Mutating a nanobody against a YbaB/EbfC family protein

The target was a YbaB/EbfC DNA-binding family protein from Micromonosporaceae.

Target sequence: MAERARRIREAVTVASAELTSEDHAVTVVVGPGGAVRDLQFTSRAARYTGAELGALVVRTIREATGLLQRDLAETLAEITGRRDAAPFAPLPTPAQLRAELDRDAGTPR

Starting nanobody, numbered sequentially along the chain: QVQLQESGGGLVQAGGSLRLSCTASGRISSNYVMGWFRQAPGKDREFVAAIRWGGGRTDNAGSVKGRFTISRDNAKNTVYLQMNSLKPEDTAVYYCAALRGSLTSSDLAYLYWGQGTQVTVSS

The two are predicted to dock like this:
């Protein structure tokens, strides 16, 4: 029972997504809530104006965050036994993640 | 959904080598981590090695560093554990595991598990 809560916490702890833009100019690593953990550029980034590069970075972050949301939602569904939960459901809010943890913690033994 | 199947376990003399394989069902995206854990009778499950599918970064437990090498074959959806200089202490059931996210030695983070393959190292 405490094991499921620990599995949820670990799943959130390791949750990340790494995405490289199609033109290979930008690679981002994001964590839960859209936290940007790393941002790397290649020499191909020099082909953009600052405004263009900024837009590319923002788009790449958004795409990486979407991937993370889908992966995390699927992982949480597996841990809680709700495999049929909509895999394209909206990003779990902090309240939703907390509710999952509270349900697990409230199922002792 | 990922299903994992280990193979390659067996009996080997101390100092010998063995290669374990783990084949995953379905397509493994670049965001997956695949790893090996082991468990000897009466002991806790122990991290051995892991590899990130995208980019191929690896991590090894200190107890096996220099003796075990994890690798992958993208075309076969397979991860390998090459075990050299085997010792009786390496005797255990070896499990393949997978998660989506960052490299970690914490078994609680791994979502998918194989059924295990026995490795026995005789002195």
């Amino acid at each position: 029972m405490a094991e499921r809560a620990r599995r949820i916490r670990e799943a959130v702890t390791v949750a990340s997504a790494e995405l490289t833009s199609e033109d290979h100019a930008v690679t981002v690593v994001v964590g839960p809530g859209g936290a940007v953990r790393d941002l790397q550029f290649t020499s191909r980034a020099a082909r953009y104006t600052g405004a263009e590069l900024g837009a590319l970075v923002v788009r790449t972050i958004r795409e990486a965050t979407g991937l993370l949301q889908r992966d995390l939602a699927e992982t949480l569904a597996e841990i809680t036994g709700r495999r049929d939960a909509a895999p394209f459901a909206p990003l779990p809010t902090p309240a939703q993640l907390r509710a999952e943890l509270d349900r697990d913690a409230g199922t002792p033994r | 959904q990922v299903q994992l199947q280990e193979s390659g376990g067996g009996l080997v003399q101390a100092g010998g080598s063995l290669r374990l394989s783990c084949t995953a069902s379905g397509r493994i995206s670049s965001n997956y981590v695949m790893g090996w854990f082991r468990q000897a009778p009466g002991k806790d499950r122990e991290f051995v090695a892991a590899i990130r599918w995208g980019g191929g970064r690896t991590d090894n437990a200190g107890s096996v560093k220099g003796r075990f090498t994890i690798s992958r074959d993208n075309a076969k959806n397979t991860v390998y554990l090459q075990m050299n200089s085997l010792k009786p202490e390496d005797t255990a059931v070896y499990y393949c595991a997978a998660l989506r996210g960052s490299l970690t030695s914490s078994d609680l983070a791994y979502l998918y598990w194989g059924q295990g393959t026995q490795v026995t190292v005789s002195s």

All structures and binding effects were computed rather than measured.

Round 1 introduced L99N, L108D and L111I into the binder's CDR3. On the target, Leu99 had grazed Val14, Leu108 had rested on Arg6 and Glu10, and Leu111 on Thr75 and Glu78. When these mutations were modeled, the complex was greatly destabilized. No reliable pose emerged, perhaps because two polar replacements removed hydrophobic packing. The starting design remained the current lead.

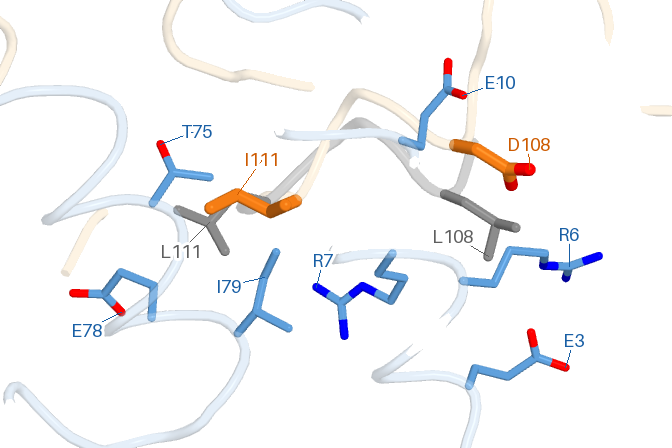
L108D and L111I near target Arg6, Glu10, Thr75 and Glu78, with old side chains gray, new ones orange and target residues blue. These views use one predicted model apiece and draw its polar contacts as dashes; the description keeps to bonds found in a majority of the models.

Round 2 paired R52F with T104W. Arg52 in CDR2 had formed a salt bridge with target Glu18, and Thr104 in CDR3 had lain against target Val14. After the mutations, predicted affinity was much lower. The binding geometry became uncertain, possibly through the lost charge pair or tryptophan's bulk.

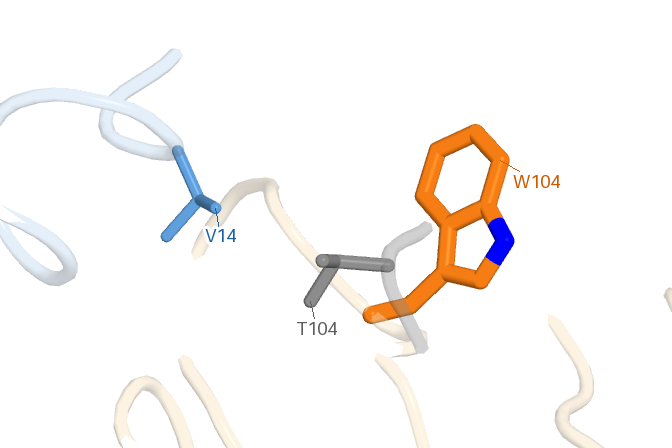
T104W beside target Val14, overlaid on the earlier pose.

Round 3 combined R100F and L111I in CDR3. Arg100 had made salt bridges to target Asp71 and Glu74 and a hydrogen bond to Thr75, while Leu111 had touched target Thr75 and Glu78. Together they gave a greatly improved predicted affinity, and this design became the current lead.

Phe100 packed against target Ala15, Ser16, Leu68, Asp71 and Leu72, and Ile111 additionally reached target Ile79. Binder Arg27 took over the salt bridges to Asp71 and Glu74, although binder Asn31, Arg52 and Ser102 lost polar contacts. The phenyl ring probably suited the partly hydrophobic patch between the target's loop and helix, but neither mutation was tested alone.

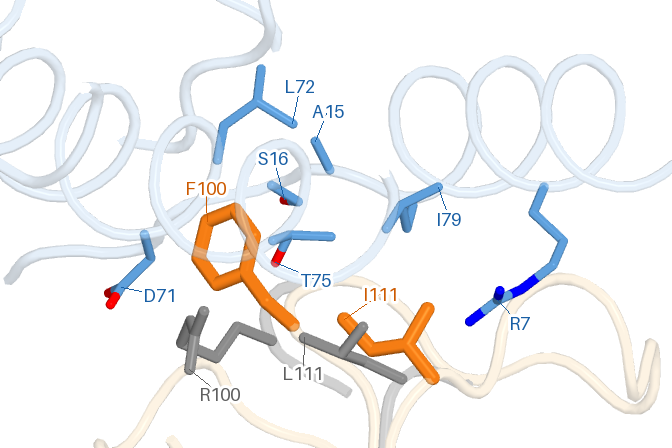
R100F and L111I among target Ala15, Ser16, Asp71, Leu72, Thr75 and Ile79.

Round 4 tried R27Q and S106W. Arg27 in CDR1 had paired with target Asp71 and Glu74, close to the like-charged Arg70, and Ser106 in CDR3 had brushed target Glu10. The modeled complex was strongly destabilized and had no dependable pose. Glutamine's lack of charge or crowding by tryptophan may have been responsible.

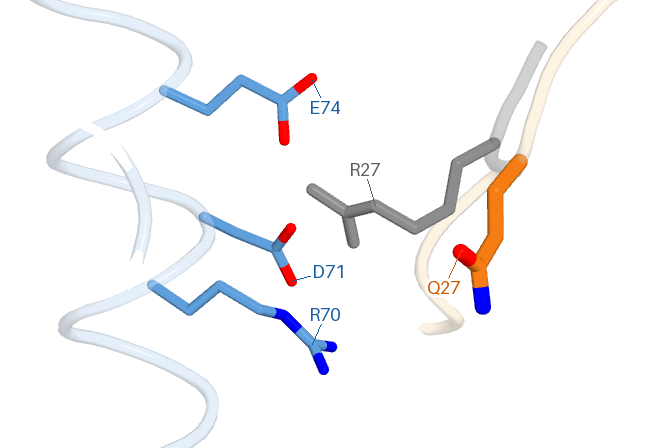
R27Q near target Arg70, Asp71 and Glu74, overlaid on the earlier pose.

Round 5 made Y32F and A109V. Tyr32 in CDR1 had lightly touched target Asp71 and Glu74, and Ala109 in CDR3 had sat against target Val14. Afterward, computed affinity was lower. Phe32 made no lasting contact, Val109 met target Glu10 instead, and binder Phe100 lost target Ala15, Ser16 and Leu68. Binder Asn31 gained contacts, but they apparently did not make up for the disturbed packing.

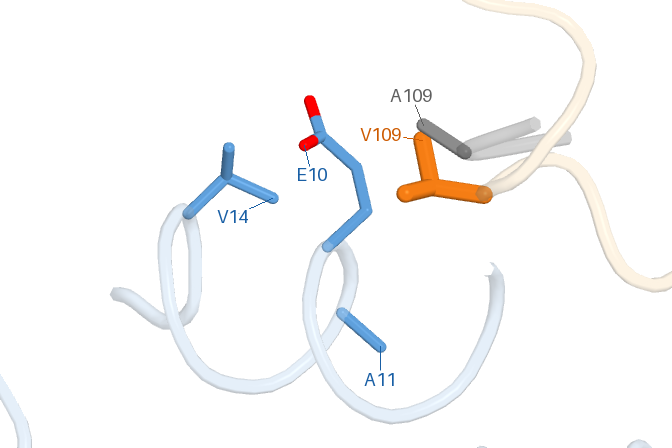
A109V beside target Glu10, Ala11 and Val14.

Round 6 altered CDR1 with R27L, N31A and Y32F. Arg27 and Tyr32 had faced target Asp71 and Glu74, while Asn31 had touched target Ala17 and hydrogen-bonded to the Glu18 backbone. These mutations severely compromised the expected affinity. No convincing pose remained, plausibly because the loop lost several polar groups at once.

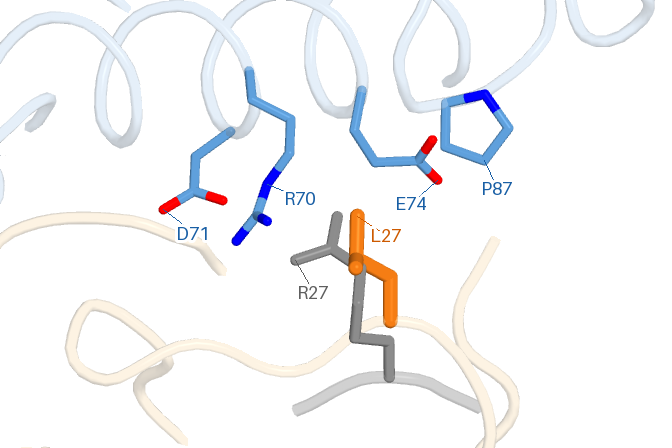
R27L near target Arg70, Asp71 and Glu74.

Round 7 tested F100K and A109H. Phe100 had occupied the patch around target Leu68 and Leu72, and Ala109 had contacted target Val14. When both were modeled, the complex was greatly destabilized and its geometry unresolved. Lysine may have brought charge into nonpolar surroundings, and histidine may have needed more room than alanine.

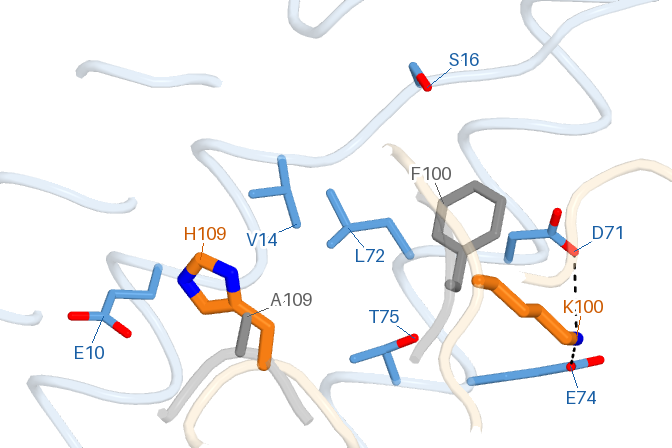
F100K and A109H among target Glu10, Val14, Asp71 and Leu72.

Round 8 joined R57E to F100Y. Arg57 in CDR2 had formed a salt bridge with target Glu18, and Phe100 had spanned the target's loop and helix. Predicted affinity fell. Glu57 had no stable partner, although binder Arg52 regained its bridge to Glu18. Tyr100 kept target Ser16, Leu68 and Asp71 but lost Ala15 and Leu72, suggesting that the hydroxyl changed how the ring sat.

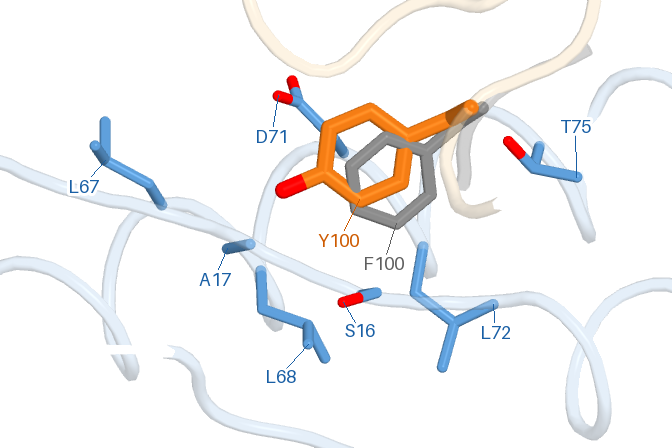
F100Y among target Ser16, Leu68, Asp71 and Leu72.

Round 9 introduced L99F and I111Q. Leu99 had skimmed target Val14, and Ile111 had rested on target Thr75, Glu78 and Ile79. The pair gave a much poorer predicted affinity, with no trustworthy pose. Glutamine was probably a poor partner for Ile79, and the larger residue at binder position 99 may have distorted CDR3.

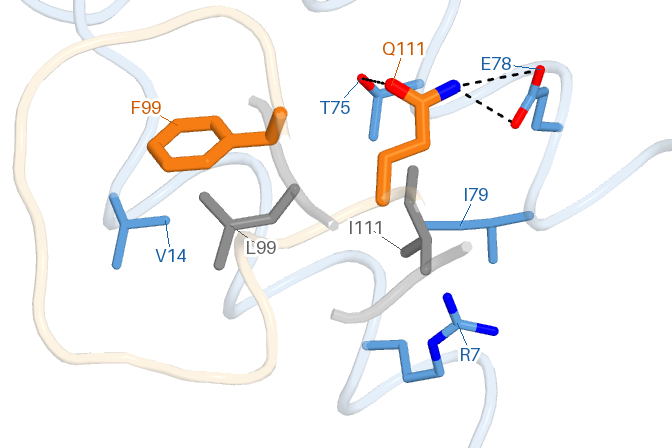
L99F and I111Q near target Val14, Thr75, Glu78 and Ile79.

Round 10 combined F100N, S106T and L108F. On the target, Phe100 had covered Leu68 and Leu72, Ser106 had grazed Glu10, and Leu108 had leaned on Arg6 and Glu10. The modeled complex was heavily destabilized, and the binder could not be placed reliably. Small, polar asparagine was unlikely to replace the ring's packing, though the other mutations may have contributed.

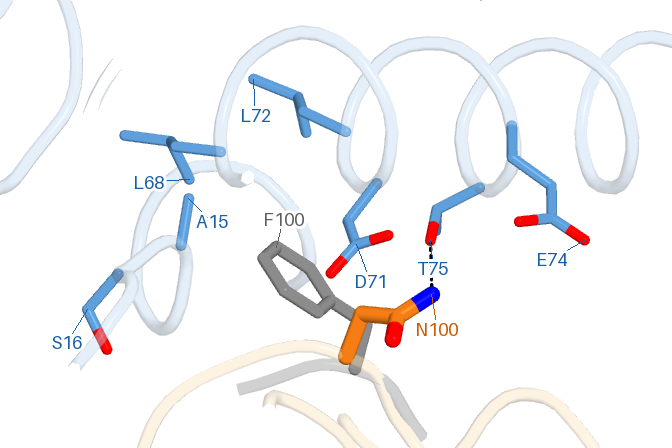
F100N among target Ala15, Ser16, Leu68, Asp71 and Leu72.

Round 11 tried F100W and S102P. Phe100 had lain between the target's loop and helix, and Ser102 had shared a backbone hydrogen bond with target Val14. After these mutations, computed affinity was far lower and no clear pose formed. Proline lacks an amide hydrogen and restricts the backbone, which could have broken that pairing, and tryptophan may have been too large.

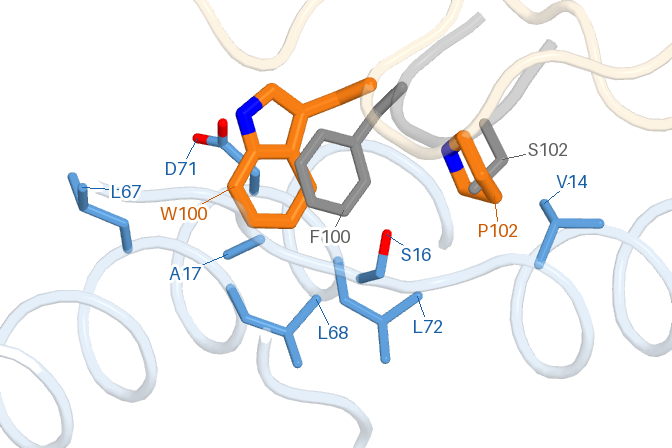
F100W and S102P near target Val14, Ser16, Leu68 and Leu72.

Round 12 paired R27L with F100Q. Arg27 had bridged to target Asp71 and Glu74, and Phe100 had reached from target Ala15 across to Leu72. Introduced into the binder, the mutations compromised predicted affinity. Leu27 made no persistent contact, and Gln100 touched only target Asp71, forming a hydrogen bond. New polar contacts from binder Asn31 and Arg52 seemingly could not replace the lost salt bridges and packing.

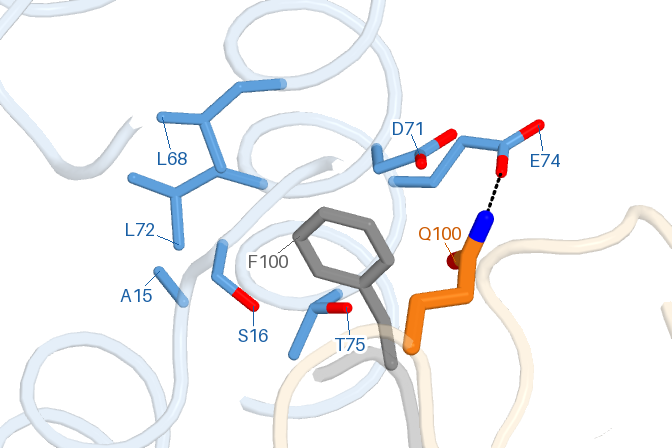
F100Q among target Ala15, Leu68, Asp71 and Leu72.

Round 13 made S102F and A109N. Both original residues had met target Val14, Ser102 through hydrogen bonds and Ala109 through packing. When the pair was modeled, the complex was greatly destabilized and lacked a well-defined pose. The larger side chains may have hindered CDR3's close approach to Val14.

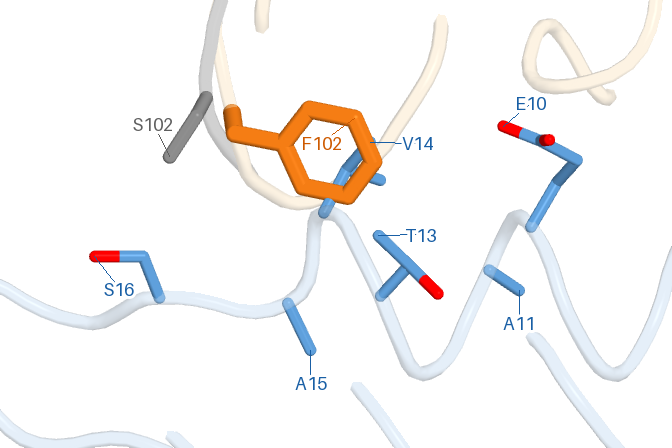
S102F near target Thr13, Val14 and Ala15, overlaid on the earlier pose.

Round 14 tested Y32R and Y112N. Tyr32 had brushed target Asp71 and Glu74, and Tyr112 in CDR3 had lain on target Glu78. Expected affinity was lower afterward. Arg32 found no steady partner despite the nearby acids, and Asn112 scarcely reached Glu78. Binder Arg27 lost its bridge to target Asp71, and binder Phe100 traded target Ala15 and Ser16 for Glu74, so one or both tyrosines may have helped position these residues.

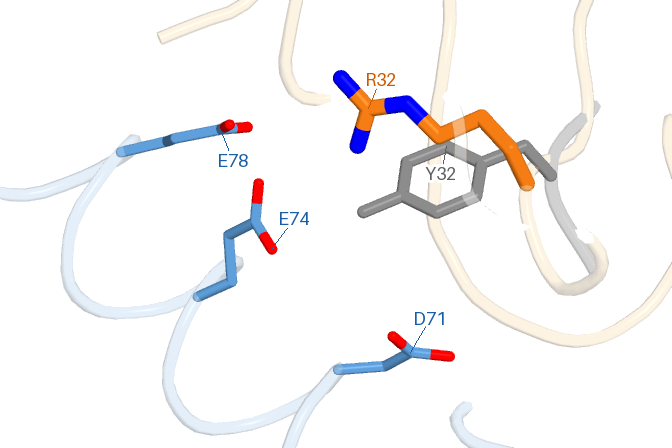
Y32R near target Asp71, Glu74 and Glu78.

Round 15 altered CDR2 with W53L and R57E. Trp53 had made no consistent target contact, while Arg57 had paired with target Glu18. The mutations gave an improved predicted affinity, and this design became the current lead. Neither new residue engaged the target steadily, so the contacts did not explain the gain.

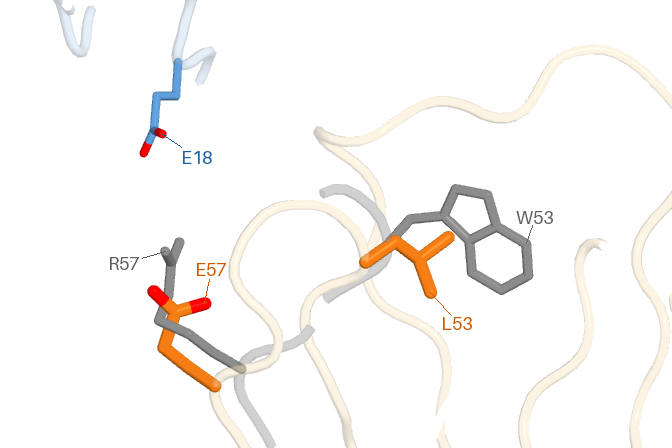
W53L and R57E with target Glu18.

Round 16 introduced E57R, S102N and S106K. Glu57 had lacked a partner, Ser102 had hydrogen-bonded to target Val14, and Ser106 had just reached target Glu10. The modeled complex was stabilized, making this the current lead. Lys106 formed a salt bridge with Glu10, which binder Leu108 no longer touched. Asn102 kept the backbone bond to Val14, and the restored Arg57 made no lasting contact. The new charge pair was a plausible cause, though it was not isolated.

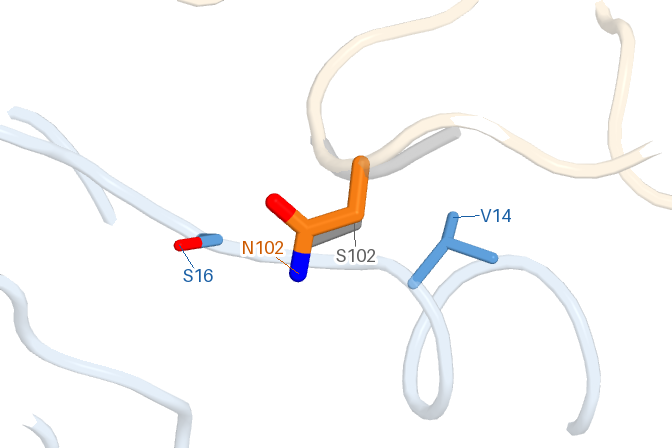
S102N beside target Val14 and Ser16.

Round 17 combined F100R and N102R. Phe100 had filled the patch by target Leu68 and Leu72, and Asn102 had bonded to the backbone of target Val14. After the mutations, predicted affinity was much lower. Arg100 recovered its bridges to target Asp71 and Glu74, while binder Arg27 lost Asp71. Arg102 kept the backbone bond but approached target Arg37. Lost hydrophobic packing and charge repulsion were both likely costs.

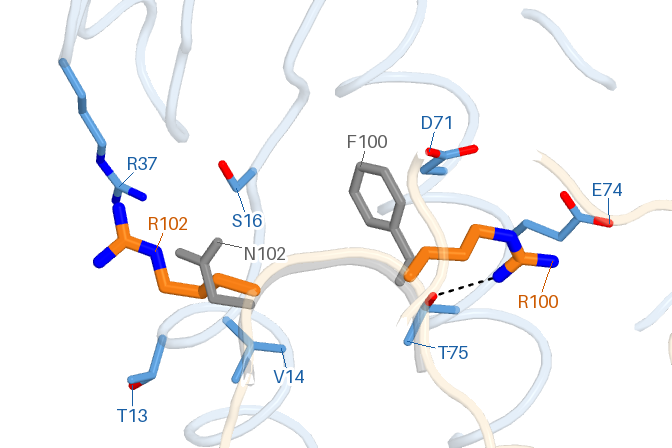
F100R and N102R near target Val14, Arg37, Asp71 and Glu74.

The best design came from round 16. It carried W53L, R100F, S102N, S106K and L111I, had a confidently modeled interface, and was predicted to bind far better than the start.

Final sequence: QVQLQESGGGLVQAGGSLRLSCTASGRISSNYVMGWFRQAPGKDREFVAAIRLGGGRTDNAGSVKGRFTISRDNAKNTVYLQMNSLKPEDTAVYYCAALFGNLTSKDLAYIYWGQGTQVTVSS

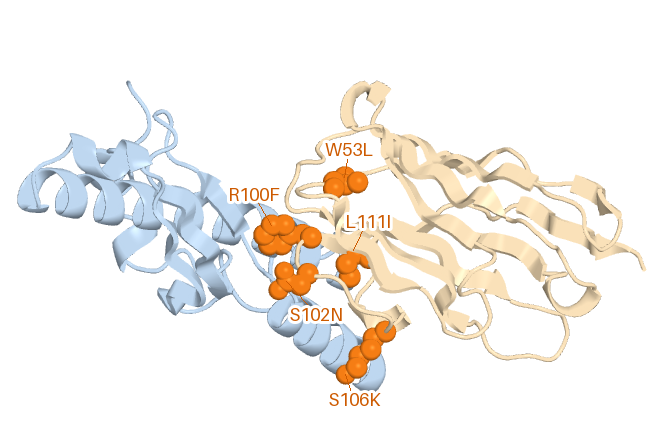
The final complex, with the target pale blue, the binder pale orange and side chains differing from the start as orange spheres.

Although mutations were always tested in groups, the predictions favored a hydrophobic center with polar contacts around it. In the binder, that meant phenylalanine at position 100 against target Ala15, Leu68 and Leu72, an aliphatic residue at 111 toward target Ile79, and tyrosines at 32 and 112 against target Asp71 and Glu78. They favored positive charges at binder positions 27, facing target Asp71 and Glu74, and 106, facing target Glu10. Asparagine at binder position 31 and a small polar residue at 102 suited hydrogen bonding to the target backbone, whereas CDR2's salt bridges appeared dispensable. The predictions disfavored designs with polar, charged or larger residues at binder position 100, proline or bulky residues at 102, anything larger than alanine at 109, or no charge at 27.